Designing an antibody Fv against a Rhodobacterales antibiotic biosynthesis monooxygenase

The target is antibiotic biosynthesis monooxygenase from Rhodobacterales: MYARITPYKMKPGSKDAAMKIMDKLKDQIMALPGQHSFLNVLDDKAGSGYVVSTTELSETSPETAEKIKGLWANFASYIEGQPQAHSFEVLADWKR

The starting Fv, with its heavy chain (HC) and light chain (LC) each numbered sequentially: VH: EVKLVESGGGLVQPGGSLRLACATSGFTFSDYQMSWVRQPPGKALEWLGFIKSKAFGETTEYSASVKGRFTISRDNSQSSLYLQMNTLRAEDSATYYCARSPKGGFDNIAYWGQGTLVTVSA VL: DIVMTQSPSSLAVSAGEKVTMNCKSSQSLRKRGEYLDKLAWYQQKPGQSPKLLIYWADDRASGVPDRFTGSGSGTDFALTISSVQAEDLAVYYCKQSYSGFTFGGGTKLEIK

This is the structural model for those sequences.
Amino acid sequence: MYARITPYKMKPGSKDAAMKIMDKLKDQIMALPGQHSFLNVLDDKAGSGYVVSTTELSETSPETAEKIKGLWANFASYIEGQPQAHSFEVLADWKR
Amino acid sequence: EVKLVESGGGLVQPGGSLRLACATSGFTFSDYQMSWVRQPPGKALEWLGFIKSKAFGETTEYSASVKGRFTISRDNSQSSLYLQMNTLRAEDSATYYCARSPKGGFDNIAYWGQGTLVTVSA
Amino acid sequence: DIVMTQSPSSLAVSAGEKVTMNCKSSQSLRKRGEYLDKLAWYQQKPGQSPKLLIYWADDRASGVPDRFTGSGSGTDFALTISSVQAEDLAVYYCKQSYSGFTFGGGTKLEIK
């Protein structure tokens, strides 16, 4: 199990609009090859957030990378800059 | 062009079985959730069930009215959807529609076929 | 199981009039932790297959005229046609997608 973690910066006042867009993309996100789970967290006061996506695949194909880039493009008006993903190995994933 | 063409409708006696097919073209069939919906003459639409896309394991859900009697299946290599109907009753008489989800959204039905008529009569 | 109730069952109006039809679900159509109401509206003209008009309560499908407006949340939803035209003669169905699908009984719109 691997994780793709993407830090992002939310523009002031953009939370509600971004959440609505995110919900509309749920099926596309969860249909990505190997996609296992998706967690999006935000410190609204600081505007700092992280998307944590877990996958069964150790690497992202060029085709999947292009789909992910297209998904992020929906948020261009609501985030600052271009978020860059970082890859990790999941060492533990516990759920109650 | 997205096309959905139902076939296999006709007359059948109560207690009988019938298999409907839906031939599809114009889209990557395995990427989409597919539904069967029926409409008795002059009555409301009734959803029967759906089968999820390949990415979501092709699992099925059914309405309570047909669960246990009807089976939805798909053949992604032939881009075809099927409905096996067993233990048919007079109240199963309806036009049966094949239906496809929108791109990227499985809550809805974006495309419908023209329907095939099933009549269950003694 | 979710029950979808539409009202009125039928209505007749003159071209150019504003109409509102209602859809009520037996439970909220918004899942916990989600923003979208799982409610859609479909139009079925005489002799035709249904057509998606509105999804997620208030989003128009591609090609749907802006005279069609979806509204409401939770359990109470409405479809409004701001200026009815002759081609709007149809039965209108709401549908939940919270758990499986369920259509309402329909509202028949007639043009005088």
């Amino acid at each position: 199990m691997y994780a793709r973690i993407t830090p992002y910066k939310m523009k002031p006042g953009s939370k509600d609009a971004a959440m609505k867009i995110m919900d509309k993309l749920k099926d596309q996100i969860m249909a990505l090859p190997g996609q296992h789970s998706f967690l999006n967290v935000l410190d609204d006061k600081a505007g700092s957030g992280y998307v944590v996506s877990t996958t069964e695949l150790s690497e992202t194909s060029p085709e999947t990378a292009e789909k992910i880039k297209g998904l992020w493009a929906n948020f261009a008006s609501y985030i600052e800059g271009q978020p860059q993903a970082h890859s990790f190995e999941v060492l533990a994933d516990w759920k109650r | 062009e997205v096309k959905l063409v139902e076939s296999g409708g006709g007359l059948v006696q109560p207690g009988g079985s019938l298999r409907l097919a839906c031939a599809t073209s114009g889209f990557t069939f395995s990427d989409y959730q597919m539904s069967w919906v029926r409409q008795p003459p002059g009555k409301a639409l009734e959803w029967l069930g759906f089968i999820k896309s390949k990415a979501f394991g092709e699992t099925t859900e059914y309405s309570a009215s047909v669960k246990g009697r009807f089976t939805i299946s798909r053949d992604n290599s032939q881009s075809s959807l099927y409905l096996q109907m067993n233990t048919l009753r007079a109240e199963d008489s309806a036009t049966y529609y094949c239906a496809r989800s929108p791109k990227g959204g499985f809550d809805n039905i974006a495309y419908w076929g023209q329907g095939t008529l099933v009549t269950v009569s003694a | 199981d979710i029950v979808m109730t539409q009202s009125p069952s039928s209505l007749a109006v003159s071209a150019g009039e504003k109409v509102t039809m209602n859809c009520k679900s037996s439970q909220s159509l918004r899942k916990r932790g989600e923003y979208l109401d799982k409610l859609a509206w479909y139009q079925q003209k005489p002799g035709q297959s249904p057509k998606l008009l509105i999804y997620w309560a208030d989003d128009r499908a591609s090609g749907v005229p802006d005279r069609f407006t979806g509204s409401g949340s939770g359990t109470d939803f409405a479809l409004t046609i701001s200026s009815v035209q002759a081609e709007d003669l149809a039965v209108y169905y709401c549908k939940q997608s919270y758990s499986g699908f369920t259509f309402g009984g329909g509202t028949k719109l007639e043009i005088k």

All structures and binding effects described here are computed predictions, not laboratory measurements.

1. Problem: What happens on changing HC phenylalanine 56 to leucine, in CDR-H2? Solution: Computed binding goes down. HC Phe56 rests against target Met30 and Ala31, a nonpolar patch of helix, whereas the leucine design cannot be placed reliably on the target. Leucine is also hydrophobic, which suggests that the patch needs a particular shape as well. The starting design remains the incumbent, the best so far.

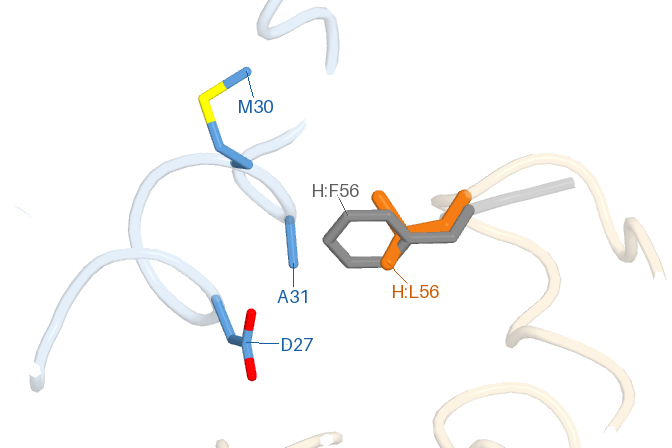
HC phenylalanine 56 to leucine, with the old side chain gray, the new one orange, and target Asp27, Met30 and Ala31 blue. Throughout, dashed lines are the polar contacts of just the one model drawn; some don't hold up in repeat predictions, and the text doesn't count them.

2. Problem: How does LC glutamate 34 to proline, in CDR-L1, fare? Solution: It ranks lower than the incumbent. LC Glu34 forms a salt bridge with target Lys26, and with proline no dependable binding mode emerges. Losing the charge pair is a likely cause, and proline's restricted backbone may add to the cost.

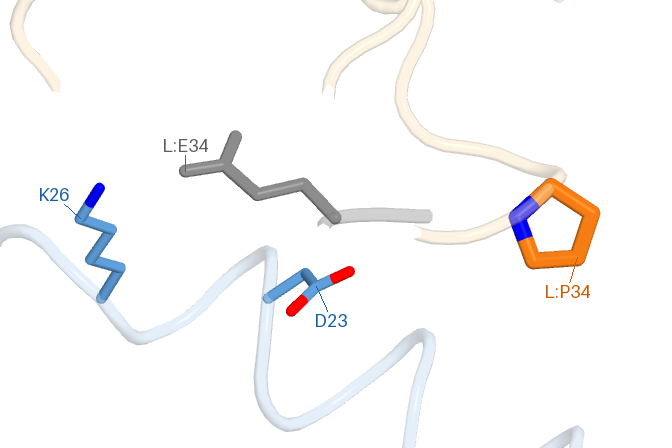
LC glutamate 34 to proline, overlaid on the earlier design's pose, with target Asp23 and Lys26.

3. Problem: In CDR-H3, what follows from HC aspartate 107 to valine? Solution: A predicted loss. HC Asp107 only grazes target Asp27, yet the valine design has no trustworthy placement. Removing an acid near another acid might seem helpful, and so faint a contact does not explain the result.

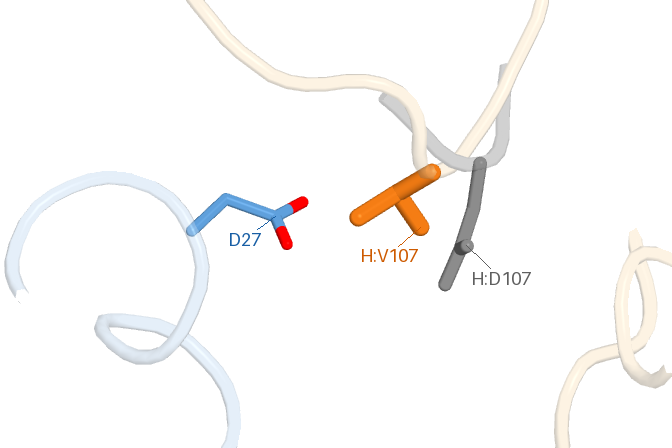
HC aspartate 107 to valine, beside target Asp27.

4. Problem: What about its CDR-H3 neighbour, with HC phenylalanine 106 to asparagine? Solution: This swap is predicted to boost binding, and the design becomes the incumbent. Both residues lie against target Asp27 and hydrogen-bond to it through their backbone. A small polar amide plausibly suits that carboxylate better than a hydrophobic ring does. The gain comes even though HC Asp107 now sits close to the like charge of target Asp27.

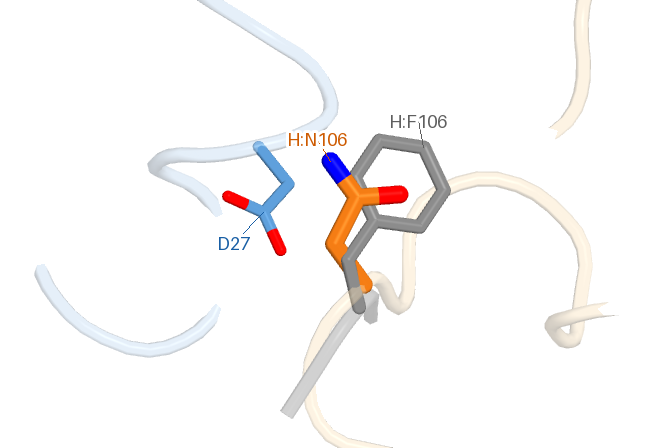
HC phenylalanine 106 to asparagine, beside target Asp27.

5. Problem: With HC Asn106 carried forward, what does LC aspartate 37 to asparagine do in CDR-L1? Solution: Computed binding stays about level. Neither residue keeps a lasting contact with the target, which may be why the charge matters little. Nearby, LC Leu36 loses its contact with target Lys20, at no evident cost. The swap is not kept.

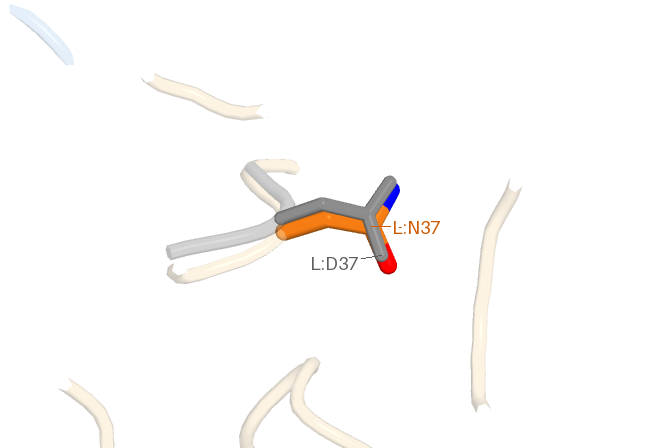
LC aspartate 37 to asparagine, with no target residue near enough to draw.

6. Problem: Where does LC tyrosine 35 to valine, also in CDR-L1, rank? Solution: Far lower than the incumbent. LC Tyr35 lies against target Met19 and Lys20 while its backbone hydrogen-bonds to target Asp23. With valine, the arrangement of the complex is uncertain. A short, branched side chain probably cannot cover the methionine and the lysine's hydrocarbon stem as the ring does.

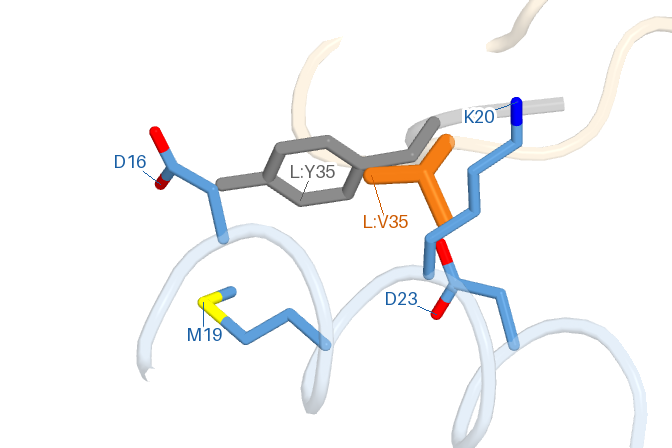
LC tyrosine 35 to valine, overlaid on the earlier design's pose, with target Asp16, Met19, Lys20 and Asp23.

7. Problem: And if the swap is LC tyrosine 35 to aspartate? Solution: Computed binding goes down sharply, and no reliable complex is predicted. An acid could in principle pair with target Lys20, but it gives up the ring's packing there and on target Met19, and brings negative charge toward target Asp23. Since valine also fares badly, the missing ring is the likelier shared cause.

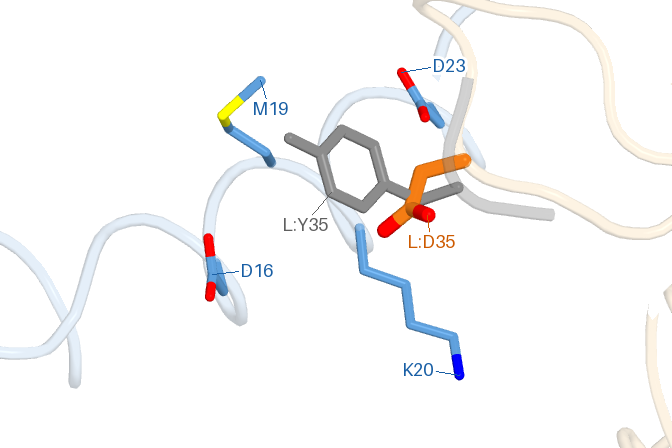
LC tyrosine 35 to aspartate, overlaid on the earlier design's pose, with target Asp16, Met19, Lys20 and Asp23.

8. Problem: Back in CDR-H2, what comes of HC phenylalanine 56 to isoleucine? Solution: A large predicted loss. In the incumbent, HC Phe56 contacts target Asp27 as well as Met30 and Ala31, while the isoleucine design finds no convincing position. As with leucine, a branched aliphatic group seems a poor substitute for the flat phenyl ring.

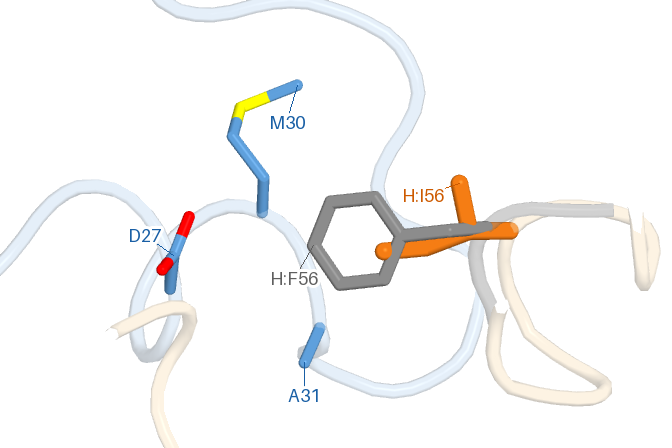
HC phenylalanine 56 to isoleucine, overlaid on the earlier design's pose, with target Asp27, Met30 and Ala31.

9. Problem: How does LC glutamate 34 to phenylalanine compare with the incumbent? Solution: It scores below it. The new CDR-L1 ring leans on target Asp23, but the salt bridge to target Lys26 is gone. The added packing apparently does not repay the lost charge pair, which proline also removes.

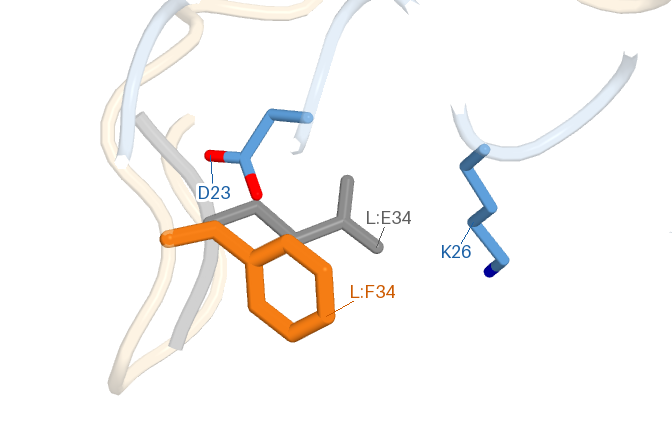
LC glutamate 34 to phenylalanine, with target Asp23 and Lys26.

10. Problem: What is the effect of HC glycine 105 to glutamine, in CDR-H3? Solution: Computed binding goes up sharply, making this design the incumbent. Glycine and glutamine alike only brush target Asp27, so the contacts do not account for the gain. Replacing a flexible glycine may steady the loop beside HC Asn106, though that is conjecture.

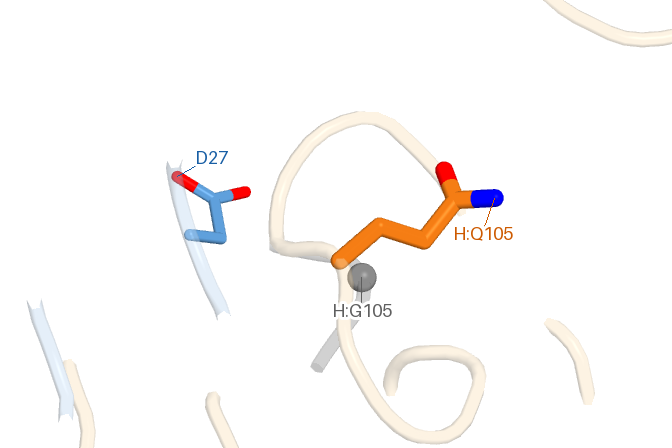
HC glycine 105 to glutamine, beside target Asp27.

11. Problem: With HC Gln105 and Asn106 in place, how does LC leucine 36 to arginine fare? Solution: It is predicted to diminish binding greatly. LC Leu36, in CDR-L1, nestles among target Lys20, Asp23 and Lys24, and the arginine design has no well-defined binding mode. Although arginine could pair with the aspartate, it is probably too long for this spot, and the flanking lysines may repel it.

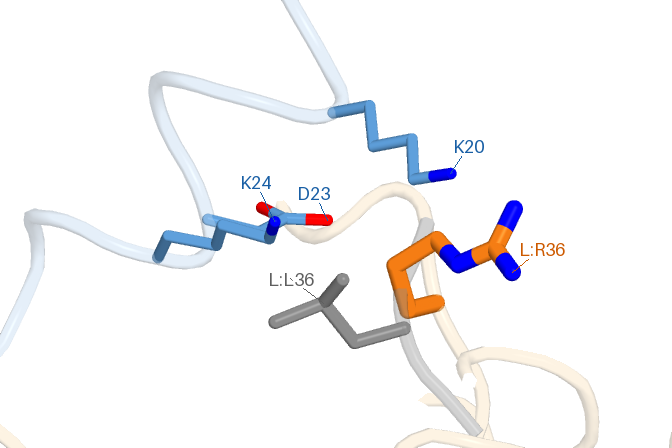
LC leucine 36 to arginine, with target Lys20, Asp23 and Lys24.

12. Problem: What does HC phenylalanine 56 to tryptophan bring to CDR-H2? Solution: The design scores far below the incumbent. Tryptophan meets target Asp27, Met30 and Ala31 just as phenylalanine does, so the contacts alone leave the drop unexplained. The larger ring may fit the patch less well, suggesting that being aromatic is not enough.

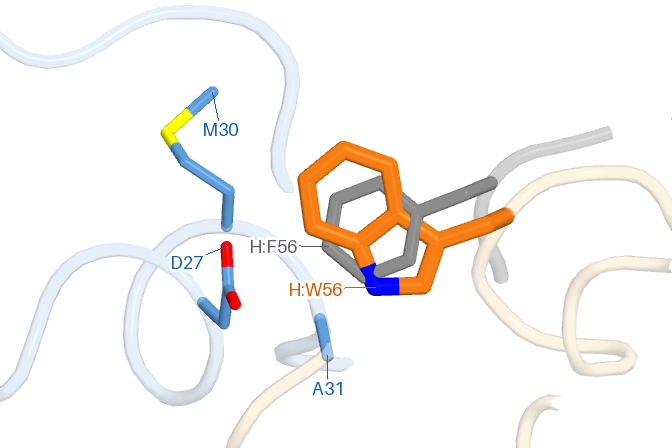
HC phenylalanine 56 to tryptophan, with target Asp27, Met30 and Ala31.

13. Problem: How does the design respond to HC glycine 104 to serine, in CDR-H3? Solution: With a large predicted loss. HC Gly104 skims target Asp27 and Gln28, whereas serine settles against Gln28. That closer contact offers no clear reason for the loss. Perhaps the loop needs a backbone shape or tight clearance that glycine allows.

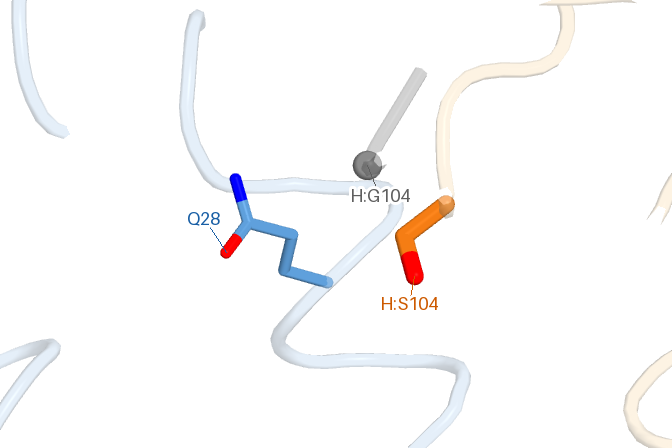
HC glycine 104 to serine, beside target Gln28.

14. Problem: Where does HC phenylalanine 56 to lysine leave the design? Solution: It ranks far lower, and its position on the target is unresolved. Lysine might have reached target Asp27, but the swap removes the ring that covers that residue, Met30 and Ala31. A flexible, charged chain presumably matches this largely nonpolar patch poorly.

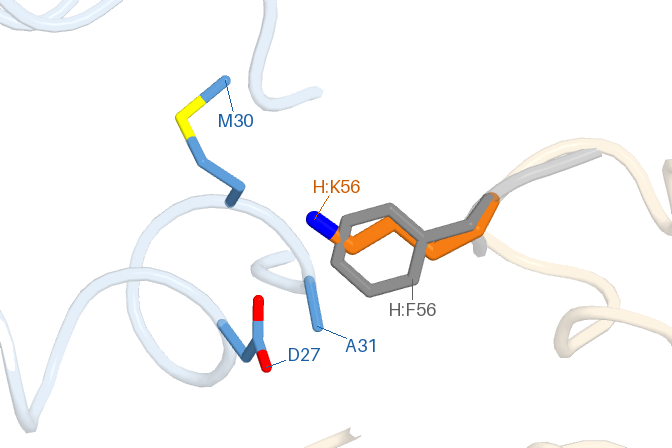
HC phenylalanine 56 to lysine, overlaid on the earlier design's pose, with target Asp27, Met30 and Ala31.

15. Problem: What results from LC leucine 36 to tryptophan, in CDR-L1? Solution: Computed binding goes down steeply, and the incumbent stands. Tryptophan keeps leucine's contacts with target Lys20, Asp23 and Lys24 and adds a hydrogen bond to the backbone of Lys20, so the contacts would not foretell a loss. Taken with arginine, the result suggests that this site disfavors side chains larger than leucine.

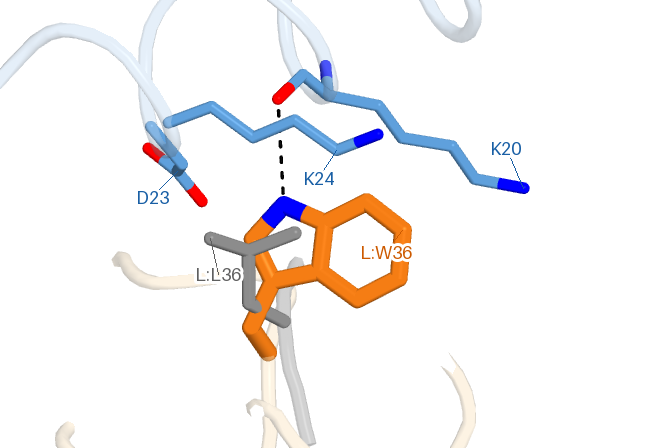
LC leucine 36 to tryptophan, with target Lys20, Asp23 and Lys24.

The best overall is design 10, which combines HC phenylalanine 106 to asparagine with HC glycine 105 to glutamine. It ranks far higher than the start, and its interface is predicted with moderate confidence.

Its sequence: VH: EVKLVESGGGLVQPGGSLRLACATSGFTFSDYQMSWVRQPPGKALEWLGFIKSKAFGETTEYSASVKGRFTISRDNSQSSLYLQMNTLRAEDSATYYCARSPKGQNDNIAYWGQGTLVTVSA VL: DIVMTQSPSSLAVSAGEKVTMNCKSSQSLRKRGEYLDKLAWYQQKPGQSPKLLIYWADDRASGVPDRFTGSGSGTDFALTISSVQAEDLAVYYCKQSYSGFTFGGGTKLEIK

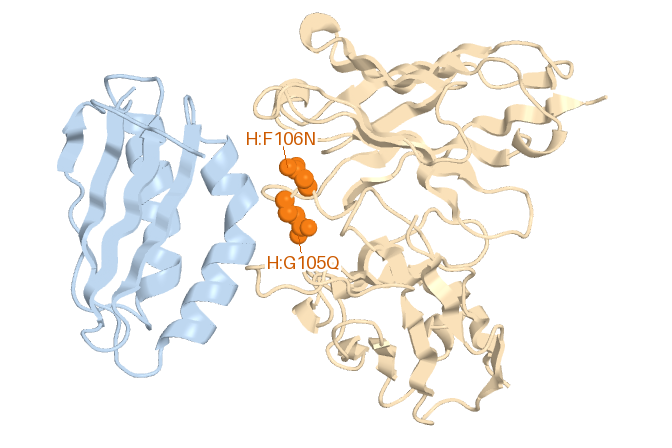
The whole final complex, with the target pale blue, the binder pale orange, and the changed side chains, HC Gln105 and Asn106, as orange spheres.

What, then, does this target want from a binder? Along its helical stretch from Met19 to Ala31, the predictions favor well-sized hydrophobic side chains supported by acids that meet its lysines. Phenylalanine at HC 56 covers target Asp27, Met30 and Ala31. Tyrosine at LC 35 lies on target Met19 and Lys20, and leucine at LC 36 fits among target Lys20, Asp23 and Lys24. LC Glu34 pairs with target Lys26. Other modelled contacts are untested by swaps: HC Ala55 against target Ala31, LC Trp56 against target Lys24, and the salt bridge from LC Asp59 to that same lysine.

In CDR-H3, around target Asp27, the predictions favor the neutral polar residues glutamine at HC 105 and asparagine at HC 106, with HC Gly104 and Asp107 retained. They disfavor aliphatic, larger or positively charged replacements at HC 56, short side chains at LC 35, bulkier ones at LC 36, and removal of the acid at LC 34, even where a swap offers a new contact in return.